Replacements in a nanobody against a phage head-tail connector protein

The nanobody covers a largely helical surface on the phage gp6-like head-tail connector protein from Parvibacter caecicola. Alanines and larger nonpolar side chains lie there among charged residues, and neighbouring loops extend the site. All structures and effects on binding described here are computed, not measured.

Target sequence: MAAQLGELDAADIPDELLFDHFRIDPEYEEPASLDFARACRAAAYDHVREAYGIDEQTMSAHPSIAIAVLAVARDMFDNRDMEGRAHSNRTVEAVMSSFDFNLI

Starting nanobody sequence: QVQLVESGGGLVQAGGSLRLSCAASESLSRFYLIGWFRQAPGPEREFVATIIRSTGETYYRNSVKGRFTISRDNAKNTVYLQMNNMKPEDTAVYYCAALRPSPSNPRPPKWYWGQGTQVTVSS

Structure prediction before any mutation:
Amino acid sequence: MAAQLGELDAADIPDELLFDHFRIDPEYEEPASLDFARACRAAAYDHVREAYGIDEQTMSAHPSIAIAVLAVARDMFDNRDMEGRAHSNRTVEAVMSSFDFNLI
Amino acid sequence: QVQLVESGGGLVQAGGSLRLSCAASESLSRFYLIGWFRQAPGPEREFVATIIRSTGETYYRNSVKGRFTISRDNAKNTVYLQMNNMKPEDTAVYYCAALRPSPSNPRPPKWYWGQGTQVTVSS
Repeated sequence: MAAQLGELDAADIPDELLFDHFRIDPEYEEPASLDFARACRAAAYDHVREAYGIDEQTMSAHPSIAIAVLAVARDMFDNRDMEGRAHSNRTVEAVMSSFDFNLI
Repeated sequence: QVQLVESGGGLVQAGGSLRLSCAASESLSRFYLIGWFRQAPGPEREFVATIIRSTGETYYRNSVKGRFTISRDNAKNTVYLQMNNMKPEDTAVYYCAALRPSPSNPRPPKWYWGQGTQVTVSS
């Protein structure tokens, strides 16, 4: 069942959506990867809030910010190698650009 | 440059304990997430434990839950991994790793890694 956009809260992204976004199947995935995905979700929330200067009320008021949190969390999960290659996340930039005017 | 320096590795008999330390070159408050990974002979480093800055929540690999404890001392910029009831399968190089914004481009966060410390558990 798809969650309605107006009900999605960046502070309370459900595990089912997280795992679906990461393209991992909790039935077949090692439990440590699921717990690490949850840790990435938490770290991504902090990143979006702090990098864009958004208070907690605003984080929860705009469901599209939850989409940005998911995209950042996926990048954290996928890009953990020692070479530390970082690349811009076009989804995050696109979502947050639509909000930058309203968040200044 | 962010530096993470591990210490406390060594040789321990099965059932024994070790405590690893990770000293950070800057305040722990700058990292969204800091924790431990390990690499046994093989291609991948596997997640062990982490602590989230904002909530203090801890996450553990299932095989170490109840035996390992992650903690931090913000005054010393240091994260600890207390490893109890150690087993031969815990043998690995243990790495401290952390996530924070890069100074030059803060919008994609980056992983930072230490050089690792060897832990060997003999039977």

Numbering runs sequentially along each chain and follows no antibody scheme. At the start, the binder's CDR1 and CDR2 loops meet the target between Arg38 and Glu50, its CDR3 reaches target His47, Met76 and His87, and its framework contacts target residues including Phe36 and Arg80. Every replacement is in the binder, and each trial is built on and compared with the best design so far.

Trial 1. Y32A is predicted to destabilize the complex greatly. Binder Tyr32, in CDR1, rests against target Ala43, Asp46 and His47 and hydrogen-bonds to the histidine. Alanine has neither the ring nor the hydroxyl, which probably explains why the variant has no reliable placement on the target.

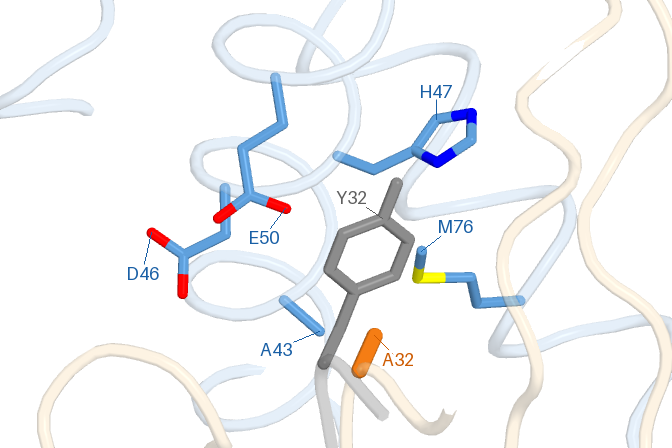
Y32A, with the old side chain in gray, the new one in orange, and target Ala43, Asp46, His47, Glu50 and Met76 in blue. In every panel, a dashed line is a polar contact in that particular model; the text follows the consensus of the predictions, so the two can differ.

Trial 2. With Y59R, the modelled interaction gets much weaker. Binder Tyr59, in CDR2, lies against target Arg38 and Ala39, whereas the variant's position is uncertain. Losing the aromatic face and bringing a positive charge beside the target's arginine are both plausible causes.

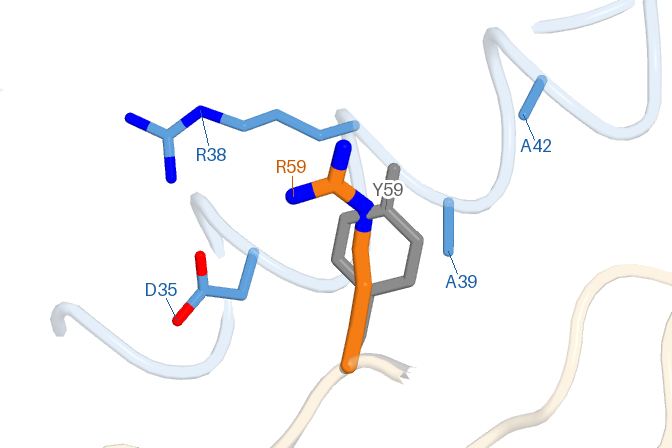
Y59R with target Asp35, Arg38, Ala39 and Ala42.

Trial 3. Y32F and R107K together are predicted to be harmful. Phenylalanine lacks the hydroxyl available to binder Tyr32 for bonding with target His47. Lysine replaces a CDR3 arginine that touches target Tyr52 and forms a backbone hydrogen bond to the same histidine. The new contacts cannot be established, and neither replacement can be blamed alone.

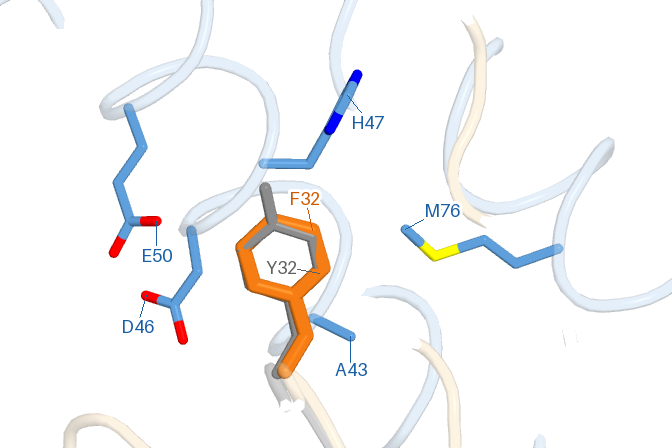
Y32F with target Ala43, Asp46, His47, Glu50 and Met76.

Trial 4. S104R is predicted to stabilize the complex and is carried forward. Neither serine nor arginine at this CDR3 position keeps a steady contact with the target. Elsewhere, binder Asn62 gains a contact with target Pro31, but nothing at the replaced position explains the improvement.

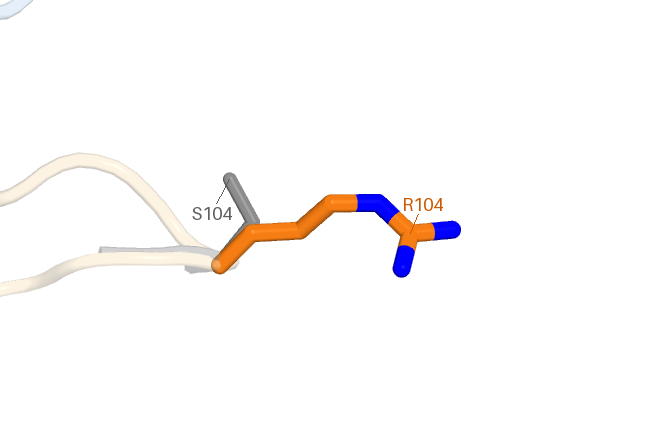
S104R, with no target residue close enough to be drawn.

Trial 5. L99K is predicted to be very harmful. Binder Leu99, in CDR3, makes a nonpolar contact with target Met76, and the lysine variant finds no dependable binding arrangement. A charged amine is probably costly in this hydrophobic setting.

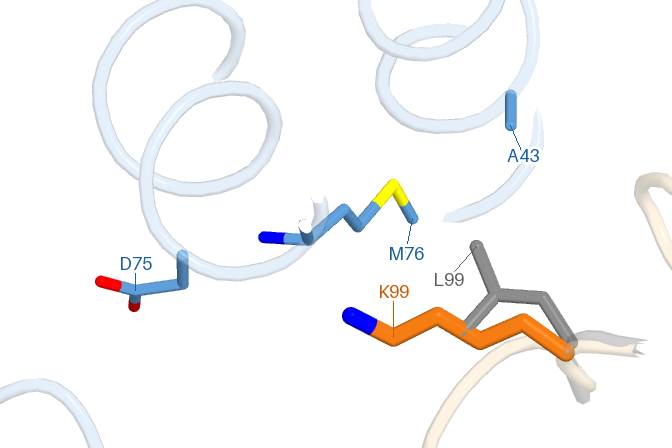
L99K laid onto the earlier design's pose, with target Ala43, Asp75 and Met76.

Trial 6. Combining Y32F with L99I makes the modelled interaction much weaker. The binder loses a hydroxyl near target His47, and its side chain facing target Met76 now branches closer to the backbone. Either change could disturb the fit, but the structure is too uncertain to tell.

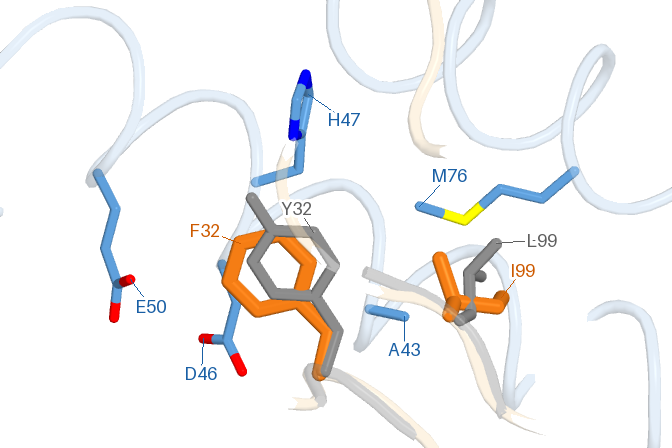
Y32F and L99I with target Ala43, Asp46, His47, Glu50 and Met76.

Trial 7. L33Y with R107K is predicted to destabilize the complex severely. Binder Leu33, in CDR1, sits on target Ala39 and Ala43, while binder Arg107 only grazes target His47 in the best design so far. The variant cannot be placed reliably. Tyrosine may be too bulky against the alanines, although its effect is not isolated.

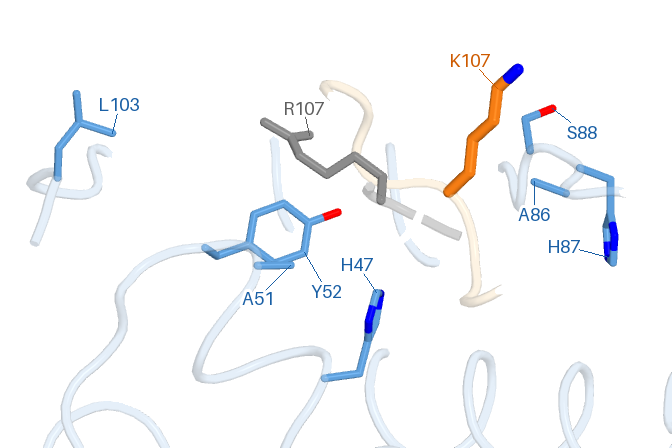
R107K with target residues including His47, Tyr52, His87 and Ser88.

Trial 8. The modelled interaction gets weaker with R107W. Where arginine brushes target His47, tryptophan lies against target His87, Ser88 and Glu93. Binder Trp113 also gains target Glu83, but binder Pro108 loses target Ala86. The large ring may shift CDR3 at a cost that the added contacts do not repay.

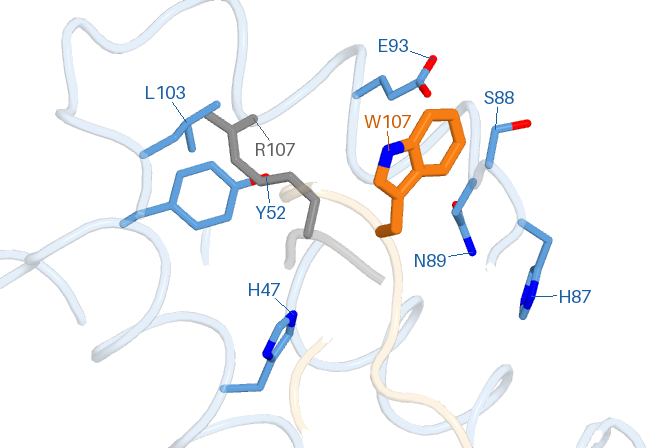
R107W with target residues including His47, His87, Ser88 and Glu93.

Trial 9. L99M plus R107K is predicted to be harmful. Methionine keeps leucine's contact with target Met76, and lysine turns arginine's faint touch on target His47 into a backbone hydrogen bond. However, binder Lys110 loses its hydrogen bond to the backbone of target Gly84, which may contribute to the decline.

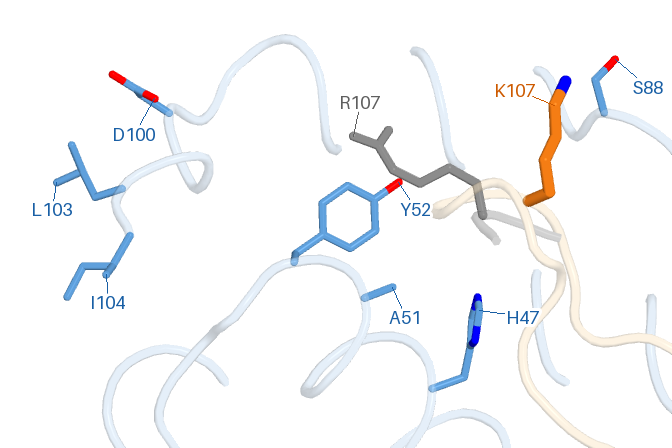
R107K with target residues including His47, Tyr52 and Asp100.

Trial 10. L33I and R107Y together are predicted to be highly destabilizing. Isoleucine still meets target Ala39 and Ala43, while tyrosine skims target His47, as arginine does, along with His87 and Ser88. Binder Ile52 loses target Ala42, and binder Pro108 loses target Ala86. This suggests a poorer fit across separate loops, without showing which replacement causes it.

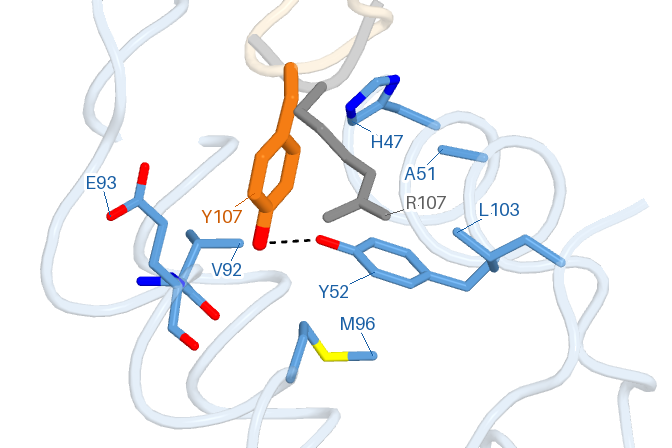
R107Y with target residues including His47, Ala51 and Tyr52.

Trial 11. P106S weakens the modelled interaction. Neither residue at this CDR3 position contacts the target steadily. Binder Arg45 gains a salt bridge with target Glu83, while binder Pro108 loses target Ala86. The effect is probably indirect, through the shape of the loop.

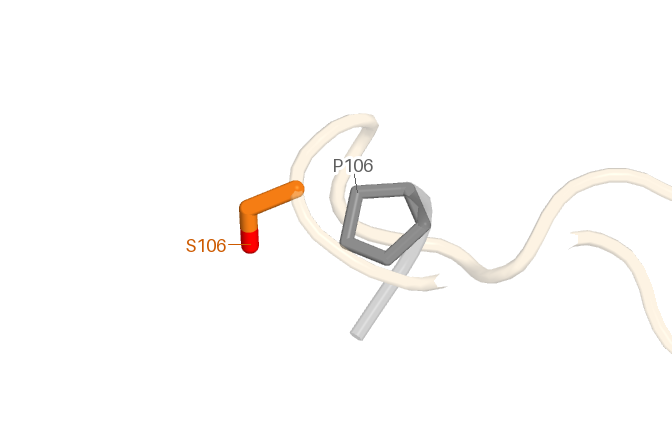
P106S, with the old binder laid onto the new pose and no target residue near enough to draw.

Trial 12. P108N is predicted to be helpful and joins S104R in the best design so far. The CDR3 proline touches target Ala86, His87 and Ser88, of which asparagine keeps only Ser88. Binder Lys110 also loses its hydrogen bond to target Gly84. These losses do not explain the gain, though a less constrained backbone might.

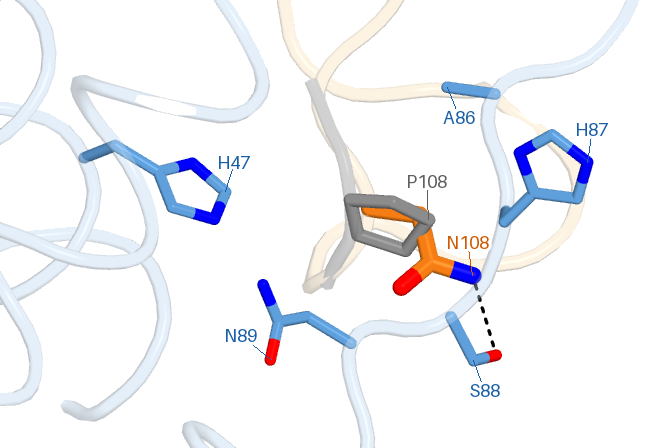
P108N with target His47, Ala86, His87, Ser88 and Asn89.

Trial 13. N105T with P106V is predicted to destabilize the complex. In CDR3, position 105 has no lasting target contact before or after, and valine grazes target His47 and Ala51 just as proline does. The contacts leave the result unexplained.

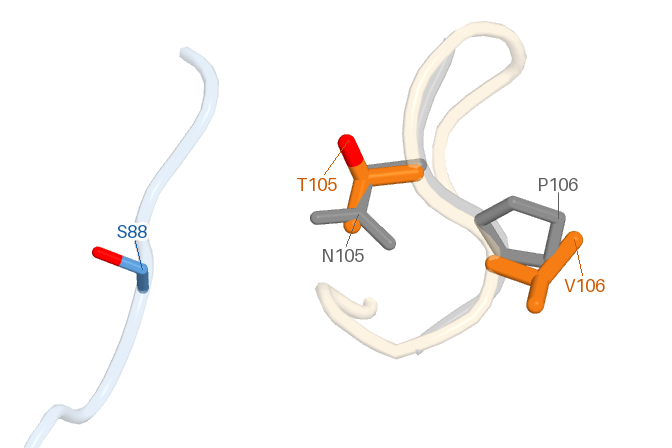
N105T and P106V with target Ser88.

Trial 14. T58P and P106V together leave the modelled interaction about the same and are not kept. Binder position 58, in CDR2, makes no steady target contact as threonine or proline. The light touch of binder position 106 on target His47 and Ala51 persists.

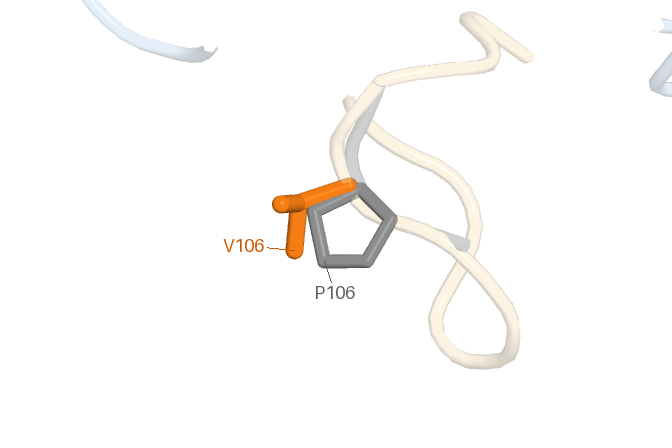
P106V, with no target residue within drawing distance.

Trial 15. P106V alone is predicted to be harmless, but brings no gain and is not retained. Both side chains only brush target His47 and Ala51. This points to N105T, alone or in combination with the valine, as the source of the loss in trial 13.

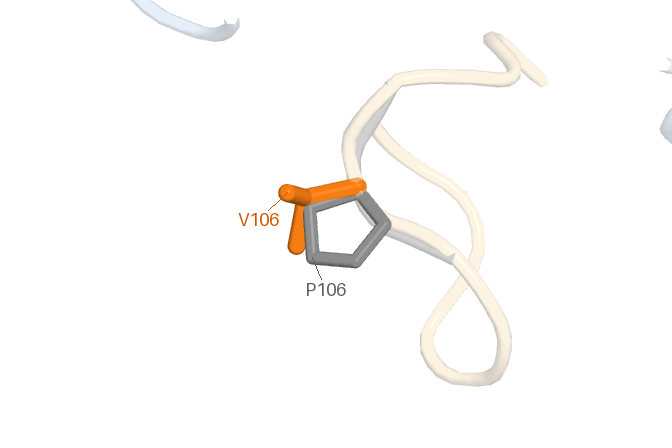
P106V, with no target residue close enough to appear.

Trial 16. L99Y with P106V is predicted to be about neutral, so the best design so far stands. Tyrosine keeps leucine's contact with target Met76, and valine settles against target Ala51. Binder Lys110 regains its bond to target Gly84, while binder Arg107 loses its backbone bond to target His47 and binder Pro109 leaves target Met76. The gains and losses may cancel. Binder position 99 appears to accept an aromatic ring more readily than lysine's charge.

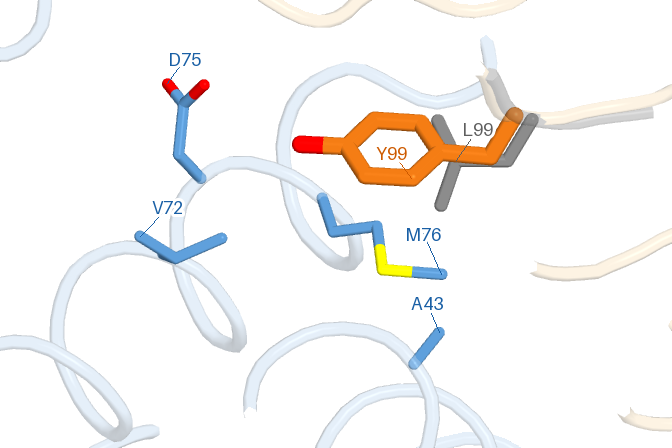
L99Y with target Ala43, Val72, Asp75 and Met76.

Trial 17. With I52V and P106S, the modelled interaction gets stronger, and both are carried forward. In CDR2, isoleucine touches target Ala39 and Ala42, whereas the smaller valine keeps only Ala42. Binder Tyr59 gains target Asp35, perhaps because the loop sits differently on the helix. Serine, like proline, skims target His47 and Ala51. P106S alone is unfavorable in trial 11, but that design lacks P108N, so the credit cannot go to I52V with certainty.

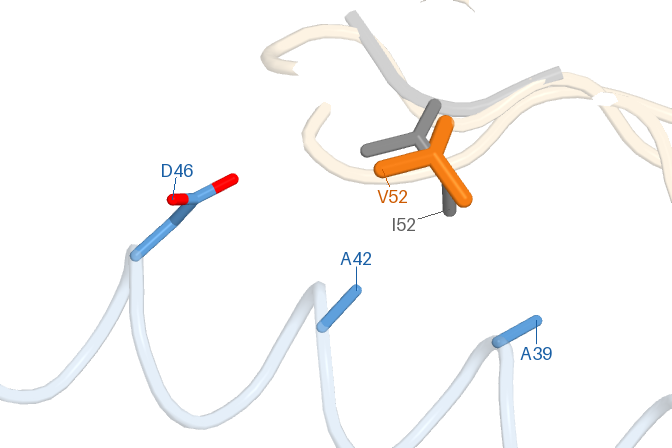
I52V with target Ala39, Ala42 and Asp46.

Trial 18. N105T is predicted to destabilize the complex greatly. Asparagine has no steady target contact, and threonine only just reaches target Ala51, but binder Arg107 loses a salt bridge with target Asp100. Threonine branches next to the backbone and may bend CDR3 into a less suitable shape, in keeping with trial 13.

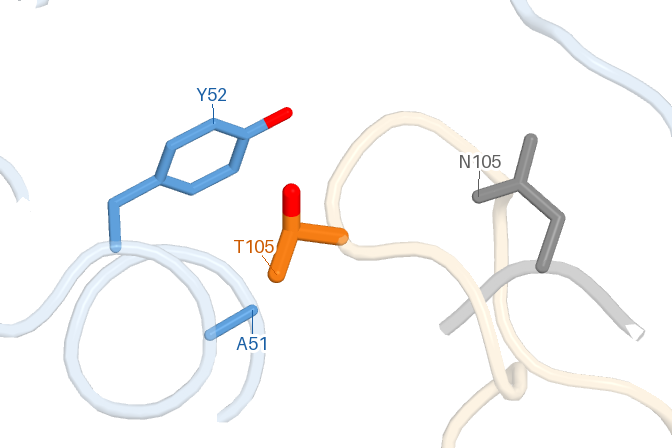
N105T, with the old binder laid onto the new pose, beside target Ala51 and Tyr52.

Trial 19. P101S with N105T is predicted to be harmful. Neither original CDR3 residue contacts the target steadily, while serine grazes target Glu50 and threonine grazes target His47 and Ala51. Binder Tyr32 gains packing and a hydrogen bond with target Glu50, and binder Asn108 bonds to target Asp75. The losses apparently matter more: binder Arg107 parts from target Tyr52 and Asp100, and binder Trp113 no longer rests on target Arg80.

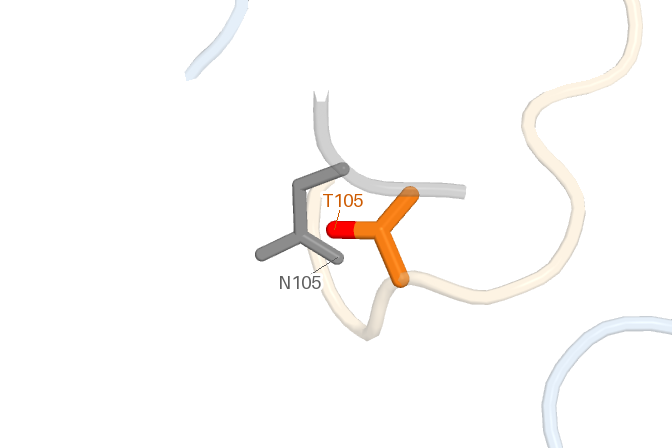
N105T, with no target residue near enough to be shown.

The best design overall comes from trial 17 and carries I52V, S104R, P106S and P108N. Its modelled interaction is much stronger than that of the starting nanobody, and its interface is predicted with moderate confidence.

Final nanobody sequence: QVQLVESGGGLVQAGGSLRLSCAASESLSRFYLIGWFRQAPGPEREFVATIVRSTGETYYRNSVKGRFTISRDNAKNTVYLQMNNMKPEDTAVYYCAALRPSPRNSRNPKWYWGQGTQVTVSS

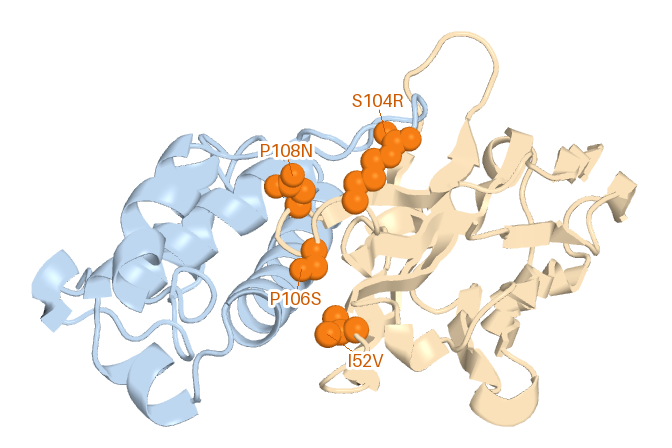
The whole final complex, with the target in pale blue, the binder in pale orange, and side chains that differ from the start as orange spheres.

The predictions favor a binder that keeps Tyr32 against target Ala43, Asp46 and His47, and Tyr59 against target Asp35, Arg38 and Ala39. They also favor an uncharged side chain at binder position 99, such as leucine or tyrosine, facing target Met76. Aliphatic binder residues Leu33 and Val52 cover the target's alanines.

Other positions carry the modelled interface but are untested. The binder's aromatic Phe37, Phe47, Trp111 and Trp113 cover the region around target Phe36 and Arg80, and its Pro109 meets target His47 and Met76. Binder Arg53, Ser54 and Lys65 give polar or charged partners to target Glu50, Asp46 and Asp35, respectively.

In CDR3, the predictions favor Arg107, which reaches target His47, Tyr52 and Asp100. They also favor binder Arg104, Asn105 and Asn108, which may act through loop shape, and Ser106 in combination with Val52. On the binder, they argue against alanine at 32, arginine at 59, lysine at 99, threonine at 105 and tryptophan at 107. Phenylalanine at 32, tyrosine or isoleucine at 33, isoleucine or methionine at 99, and lysine or tyrosine at 107 also look unfavorable, although that evidence comes only from paired replacements.